User: Which surface of this TusA family sulfurtransferase, from the FCB group, does my nanobody cover?
Target: MEIKMTLDCKGLSCPMPMMKVAKAMKELNVGEVLEMFGTDPGTKTDLPNWCEKTGNQLIECTDLEGGITKMLIQKA
Starting nanobody: QVQLQESGGGLVQAGGSLRLSCAASGSTSSIGYMGWYRQAPGKEREQVAGIFENGFIIYADSVKGRFTISRDNDTVYLQMNSLKPEDTAVYYCAADDLDTPPYRDEIGYWGQGTQVTVSS

This is the structural model for those sequences.
């Protein structure tokens, strides 16, 4: 699995993580993976819902130390 | 440049309704996000609702089921029902160009704000 782009959204609140994801997805090609690190609890709900609406794949949602969540999204 | 103009604010009793409108003008063809934010005295500005160009909608938990965002071309609306004193704030329209690189942490465009006051 090749990560094409990594976004640092730690410390950012809704909707900024989702806006950065939306922008990043416009730069990715089908099959490419976006990695995002965030601390906003709302994004853990919003990102899966966004993936479902757009057809992109949420590959991973992992809680790390320090309240950080790592999310991997594959462009469809 | 994009200019945002809010309208529809005012004074309303608790339980009442207001409808906010925000018209975007200027170079609007690249706007991919429009939303409503609010700021109460002594608090940080927070998103109330946002709508993306693909129709994806986000609401703050505190307004779910009471507020509805909608977009018609370059105008975004916020229907606010079952208003509470806690909803009292200056409400700002915001917009962003989703074709820009994802490394910026700021919203691109802001309106001047409209006061919403909910009396108990």
């Amino acid at each position: 699995m090749e990560i094409k782009m990594t976004l640092d959204c730690k410390g950012l609140s809704c909707p900024m993580p989702m806006m950065k994801v939306a922008k990043a997805m416009k730069e990715l090609n089908v099959g490419e993976v976006l990695e995002m690190f965030g601390t906003d609890p709302g994004t853990k709900t919003d990102l899966p819902n966004w993936c479902e609406k757009t057809g992109n794949q949420l590959i991973e949602c992992t809680d790390l130390e320090g309240g950080i969540t790592k999310m991997l999204i594959q462009k469809a | 440049q994009v200019q945002l103009q809010e309208s529809g604010g005012g004074l309303v009793q608790a339980g009442g309704s207001l409808r906010l409108s925000c018209a975007a003008s200027g170079s609007t063809s690249s706007i991919g996000y429009m939303g409503w934010y609010r700021q109460a005295p002594g608090k940080e500005r927070e998103q109330v609702a946002g709508i993306f160009e693909n129709g994806f909608i986000i609401y703050a938990d505190s307004v779910k089921g009471r507020f509805t965002i909608s977009r018609d071309n370059d105008t975004v609306y916020l229907q606010m029902n079952s208003l509470k004193p806690e909803d009292t704030a200056v409400y700002y329209c915001a917009a962003d160009d989703l074709d820009t690189p994802p490394y910026r942490d700021e919203i691109g465009y802001w309106g001047q704000g409209t006061q919403v006051t909910v009396s108990s």

Expert: Mainly two helical stretches, one with Met19 and lysines 20, 23 and 26, the other running from Asp46 to Thr54, plus the loop around Pro15. Numbering is sequential along each chain. All structures and outcomes here come from a prediction model, and real binding may differ.

User: Each trial alters the baseline, the best design so far. Swapped residues are the binder's, and their partners the target's. Take F52Y, E53Q, F56I and L98I. Phe52 rests on Met18, Met19 and Ala22, Glu53 pairs with Lys26, Phe56 covers Asp46, Asn49, Trp50 and Lys53, and Leu98 meets Lys23. Is this bad news for binding?

Expert: Yes, predicted binding suffers badly, and no reliable pose emerges. Losing a salt bridge and an aromatic ring may both contribute.

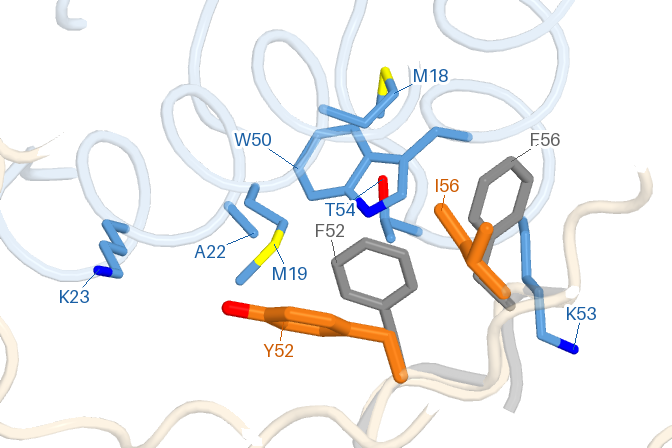
F52Y and F56I overlaid on the earlier pose near target Met19 and Trp50, with old side chains gray, new ones orange and target residues blue. Throughout, dashed lines are the polar contacts of just the one model drawn; some don't hold up in repeat predictions, and the text doesn't count them.

User: Next are F56L, I58V, D96N and I107L. Phe56 lies on Trp50, Ile58 on Cys14, Met18 and Asp46, and Ile107 on Met16 and Met19; Asp96 pairs with Lys23. Does this variant at least match the baseline?

Expert: No, it is predicted to fall far short, with its placement uncertain. These mild-looking swaps trim hydrophobic surface and remove a charge, which may add up.

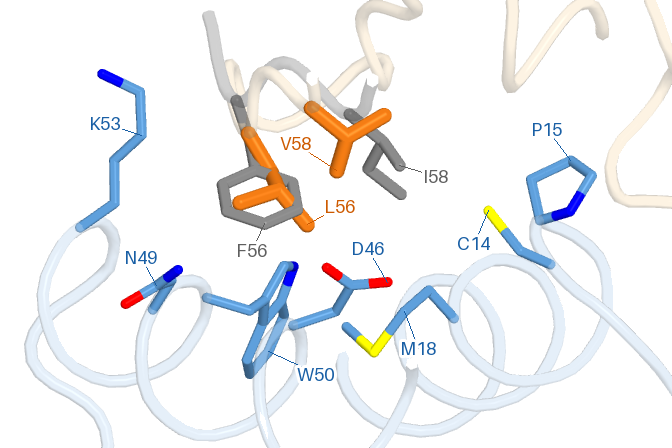
F56L and I58V near target Met18, Asp46 and Trp50.

User: Suppose T100W and P102L are introduced. Thr100 hydrogen-bonds to Lys23, while Pro102 nestles among Leu7, Lys20, Lys23 and Ala24. What happens?

Expert: Binding is expected to weaken. Trp100 only grazes Lys23, and Leu102 keeps a backbone hydrogen bond to Lys20 but trades Leu7 for Met5. The binder's Asp96 also loses its salt bridge, so poorer pairing of target Lys23 may be the cost.

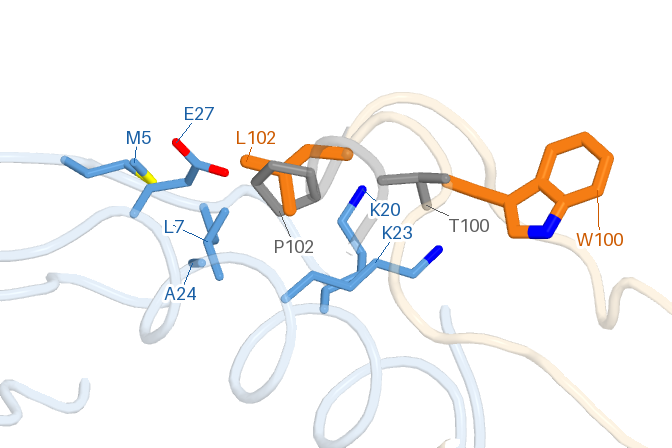
P102L and T100W near target Met5, Lys20 and Lys23.

User: Consider Y33G, F52V, P102T and E106P. Tyr33 covers Pro15 and Met19, Phe52 also meets Met19, Pro102 sits against Lys20, and Glu106 brushes Met16. Is it worth synthesizing for tighter binding?

Expert: No, it is predicted to bind far worse, with no dependable pose. Removing two rings probably strips the cover from the hydrophobic patch around target Met19.

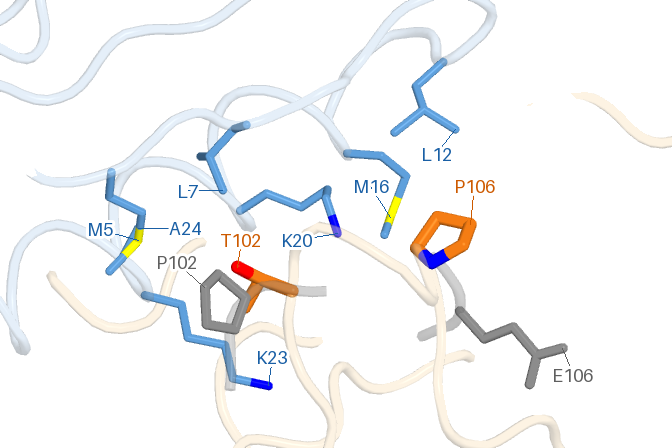
P102T and E106P near target Leu7, Met16 and Lys20.

User: F56V, D96Q and D99A replace the ring on Trp50 and the acids paired with Lys23 and Lys26. Does binding get worse or better?

Expert: Much worse, most likely; the model cannot place it confidently. Neutral side chains cannot form those salt bridges, and valine offers little packing surface.

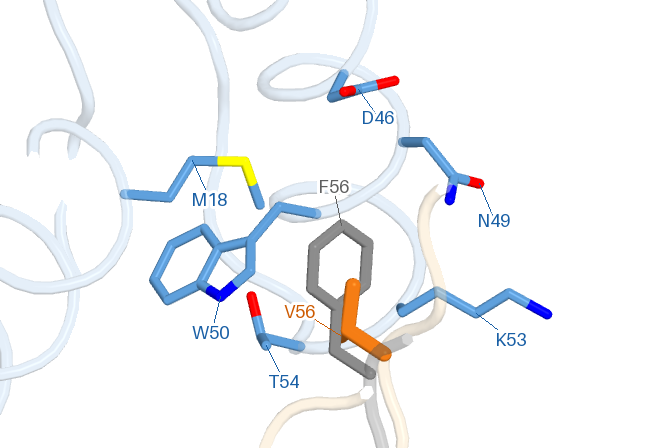
F56V near target Asp46, Trp50 and Lys53.

User: Characterise N54Q, F56Q, Y103M and I107Y. Asn54 skims Trp50, Lys53 and Thr54, Phe56 lies on Trp50, Tyr103 brushes Lys20, and Ile107 meets Met16 and Met19.

Expert: Strongly unfavourable in the prediction, with no trustworthy pose. Polar glutamine may suit target Trp50 poorly, though no swap is isolated.

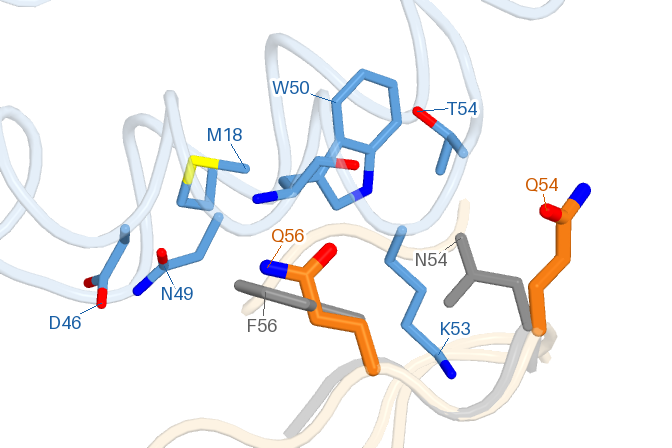
F56Q and N54Q overlaid on the earlier pose near target Trp50, Lys53 and Thr54.

User: Now G55D, D96I, P101H and D105Y. Gly55 grazes Lys53, Pro101 grazes Lys23 and Glu27, and Asp96 and Asp105 pair with Lys23 and Lys20. Do these hurt?

Expert: Yes, modelled binding drops sharply. Ile96 lies against Met16 and Met19, Tyr105 against Leu12 and Lys20, and Asp55 and His101 make no lasting contact. The framework's Tyr37 and Gln47 leave target Pro15. The new packing apparently cannot repay two lost salt bridges.

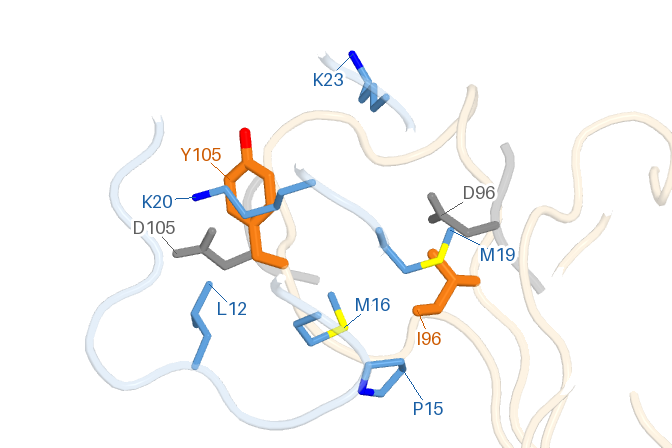
D105Y and D96I near target Leu12, Met19 and Lys20.

User: Take P102R and I107P. Pro102 fits among Leu7, Lys20, Lys23 and Ala24, and Ile107 covers Met16 and Met19. Is the variant at least as good as the baseline?

Expert: Yes, it is predicted to surpass it, and becomes the baseline. Arg102 makes a backbone hydrogen bond to Lys23, Thr100 loses its own bond there, and Pro107 retains Met16. The binder's Tyr103 moves onto target Leu7, Lys20 and Lys23. The gain plausibly comes from CDR3 rearranging to put a larger ring where Pro102 sat.

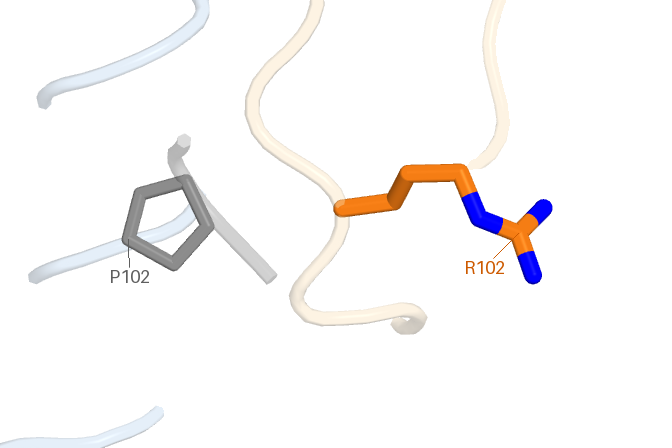
P102R, with the old binder overlaid on the new pose and no target residue close enough to draw.

User: Suppose D96T, D99V and Y103I go in. The acids pair with Lys23 and Lys26, and Tyr103, besides its packing, hydrogen-bonds to Glu27 and the Ala24 backbone. What follows?

Expert: Binding would probably weaken greatly, and the pose becomes uncertain. None of the replacements carries a charge, and isoleucine cannot supply tyrosine's hydroxyl.

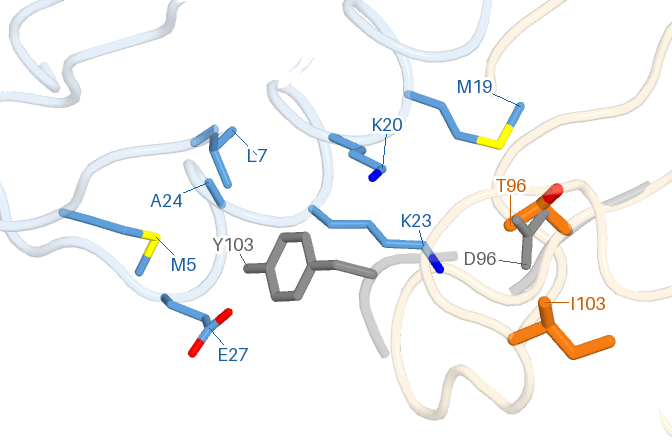
Y103I and D96T overlaid on the earlier pose near target Lys23, Ala24 and Glu27.

User: Consider G55D, D96E, L98F and D99G. Gly55 skims Lys53, Asp96 and Leu98 both meet Met19 and Lys23, and Asp99 pairs with Lys26. Is this worth making for tighter binding?

Expert: Yes, likely so: predicted binding improves, and all four swaps carry forward. Glu96 keeps the Lys23 salt bridge, Phe98 spreads onto Ala22 and Lys26, and Asp55 still only skims Lys53. Gly99 gives up its salt bridge, so the broader packing or glutamate's reach may compensate.

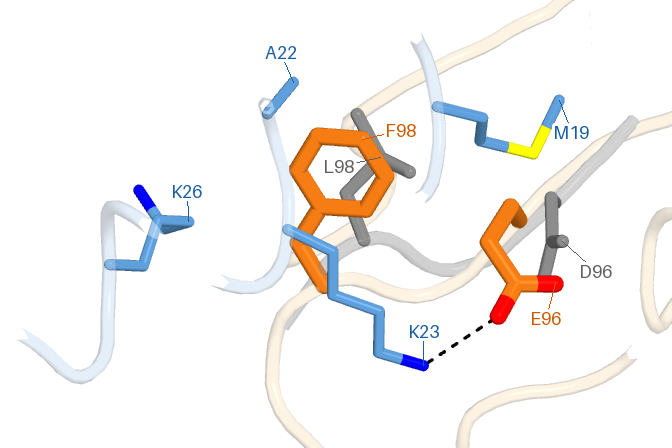
L98F and D96E near target Met19, Ala22, Lys23 and Lys26.

User: Next come N54L, F98L and G99D. Asn54 now rests on Thr54, Phe98 spans Met19, Ala22, Lys23 and Lys26, and Gly99 has no stable partner. Worse or better?

Expert: Better, most likely, making this the baseline. Leu54 stays on target Thr54, Leu98 retreats to Lys23, and Asp99 regains Lys26. The binder's Phe52 trades Ala22 for Pro15, and Glu96 adds packing on Lys23. Since positions 98 and 99 simply revert, the gain over trial 8 lies with Leu54, Asp55 and Glu96 as a group.

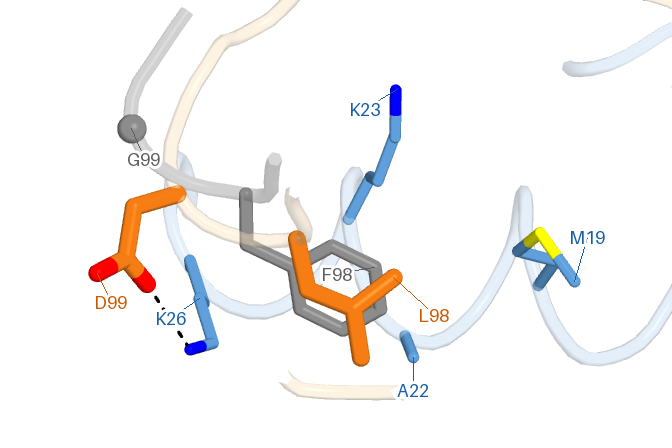
F98L and G99D near target Lys23 and Lys26.

User: Characterise F56W and D105I. Phe56 covers Asp46, Asn49 and Trp50, while Asp105 touches Leu12 and pairs with Lys20.

Expert: Very unfavourable by prediction, leaving no convincing pose. Tryptophan may fit less well than phenylalanine, or losing the Lys20 salt bridge may be enough.

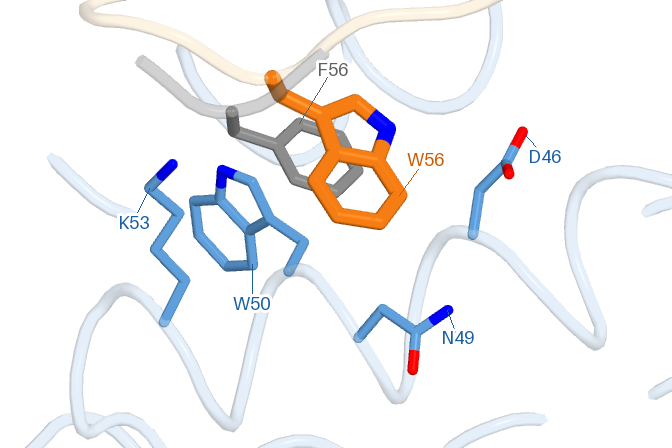
F56W near target Asp46, Asn49 and Trp50.

User: What about E96D and D97S? Glu96 lies along Met19 and Lys23 and pairs with that lysine, which Asp97's backbone also hydrogen-bonds. Is that bad news?

Expert: Yes, computed binding suffers heavily. Asp96 keeps the salt bridge but loses packing on Lys23, and Ser97 hardly reaches it. The binder's Tyr103 loses Leu7 and its bond to Ala24, suggesting that small changes here unsettle the wider loop.

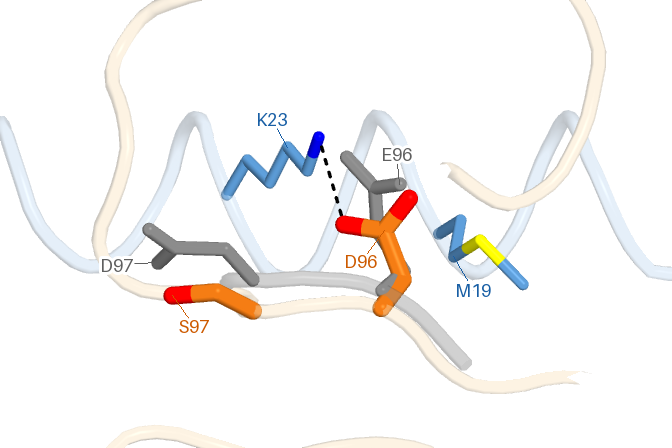
E96D and D97S near target Met19 and Lys23.

User: Take L54D, D97E and E106K. Leu54 rests on Thr54, Asp97's backbone bonds to Lys23, and Glu106 brushes Met16. Does this one clear the baseline's bar?

Expert: No, it is expected to fall well short. Asp54 only skims Trp50, Lys53 and Thr54, Glu97 just grazes Met19, and Lys106 still brushes Met16. The framework gains contacts with target Cys14, but these seemingly cannot offset a looser hold on Thr54 and Lys23.

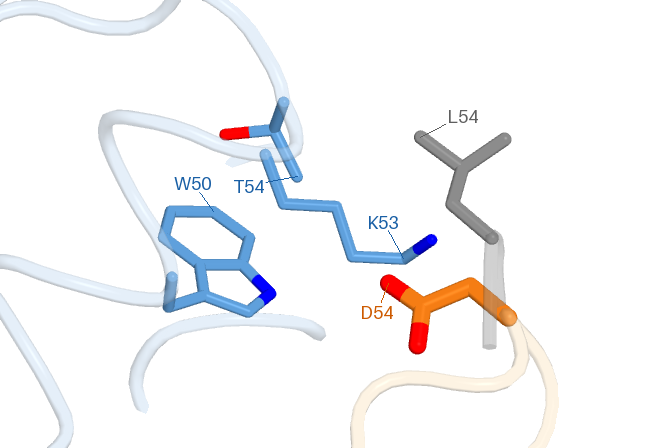
L54D near target Trp50, Lys53 and Thr54.

User: Suppose we add L54E, F56E and Y103W. Leu54 meets Thr54, Phe56 covers Asp46 and Trp50, and Tyr103 bonds to Ala24 and Glu27. What happens?

Expert: Binding would probably weaken sharply, and no clear pose is found. Glu56 could repel target Asp46, and tryptophan lacks the hydroxyl.

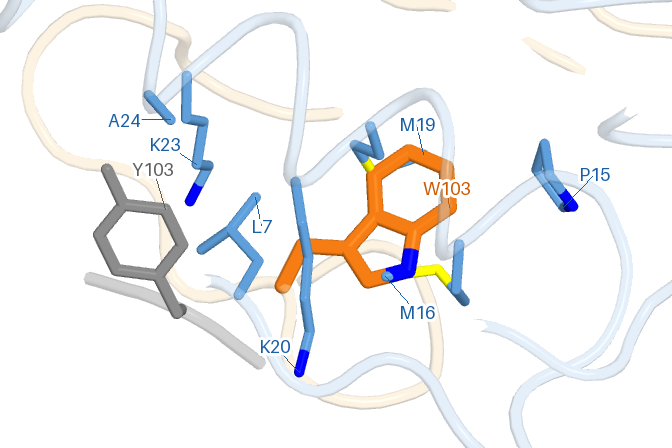
Y103W overlaid on the earlier pose near target Leu7, Lys20 and Ala24.

User: Consider Y33R and Y103F. Tyr33 covers Pro15 and Met19, and Tyr103 sits by Leu7, bonding to Ala24 and Glu27. Is it worth synthesizing?

Expert: No, predicted binding is far worse and the pose doubtful. Arginine would put charge on a hydrophobic patch, while phenylalanine forfeits the hydroxyl's bonds; either could be responsible.

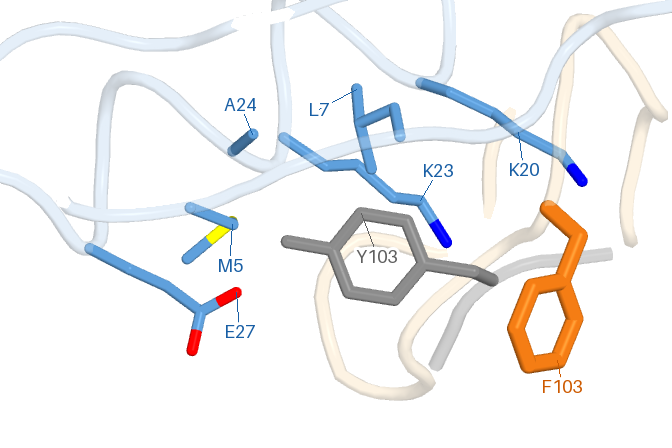
Y103F overlaid on the earlier pose near target Leu7, Ala24 and Glu27.

User: L54N and E96D replace the leucine on Thr54 and the glutamate along Met19 and Lys23. Is binding worse or better?

Expert: Much worse, most likely. Asn54 makes only glancing contacts, Asp96 keeps its salt bridge without packing on Lys23, and the binder's Phe52 leaves Pro15. This suggests that Leu54, Glu96 or both matter beyond simple charge pairing.

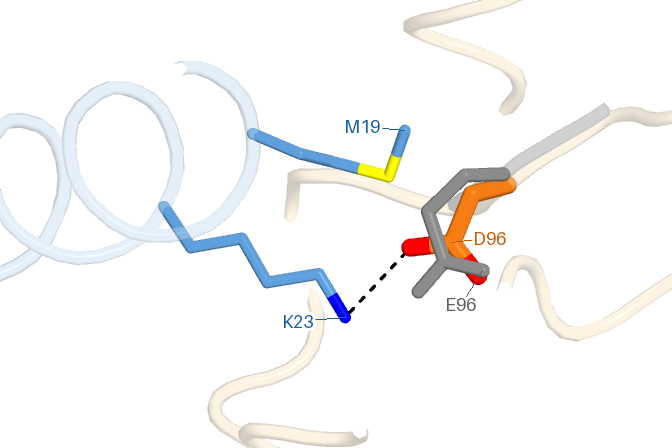
E96D near target Met19 and Lys23.

User: Which design is best overall?

Expert: That of trial 11, carrying N54L, G55D, D96E, P102R and I107P. It is predicted to bind far better than the start, with a confidently modelled interface.
Its sequence: QVQLQESGGGLVQAGGSLRLSCAASGSTSSIGYMGWYRQAPGKEREQVAGIFELDFIIYADSVKGRFTISRDNDTVYLQMNSLKPEDTAVYYCAAEDLDTPRYRDEPGYWGQGTQVTVSS

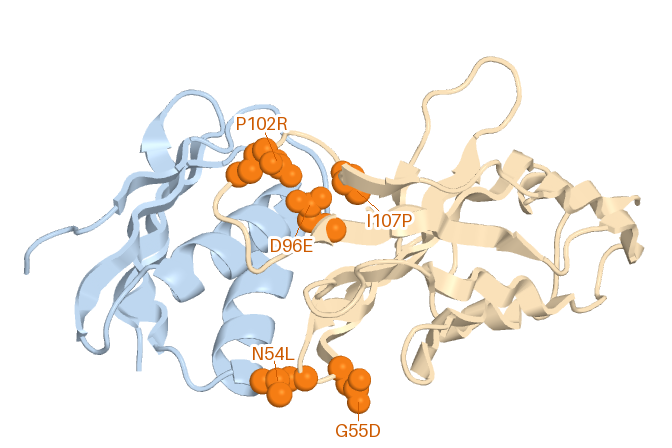
The final complex, with the target pale blue, the binder pale orange and changed side chains as orange spheres.

User: So what does this target want from a binder?

Expert: The predictions favor acids facing its lysines: binder Glu96 for Lys23, Asp105 for Lys20, and Glu53 and Asp99 for Lys26, though Asp99 can be spared in one setting. They favor aromatic Tyr33 and Phe52 over target Pro15 and Met19, Phe56 on Trp50, and hydrophobic Leu54 and Ile58 against Thr54 and Met18. In CDR3, they favor Arg102 with Pro107, a pairing that lets Tyr103 pack by target Leu7 and hydrogen-bond to Ala24 and Glu27.

They argue against replacing Phe56 or Tyr103, neutralising the acids at 96 and 105, or disturbing Asp97. Because swaps always come in groups, each single-position preference remains an inference.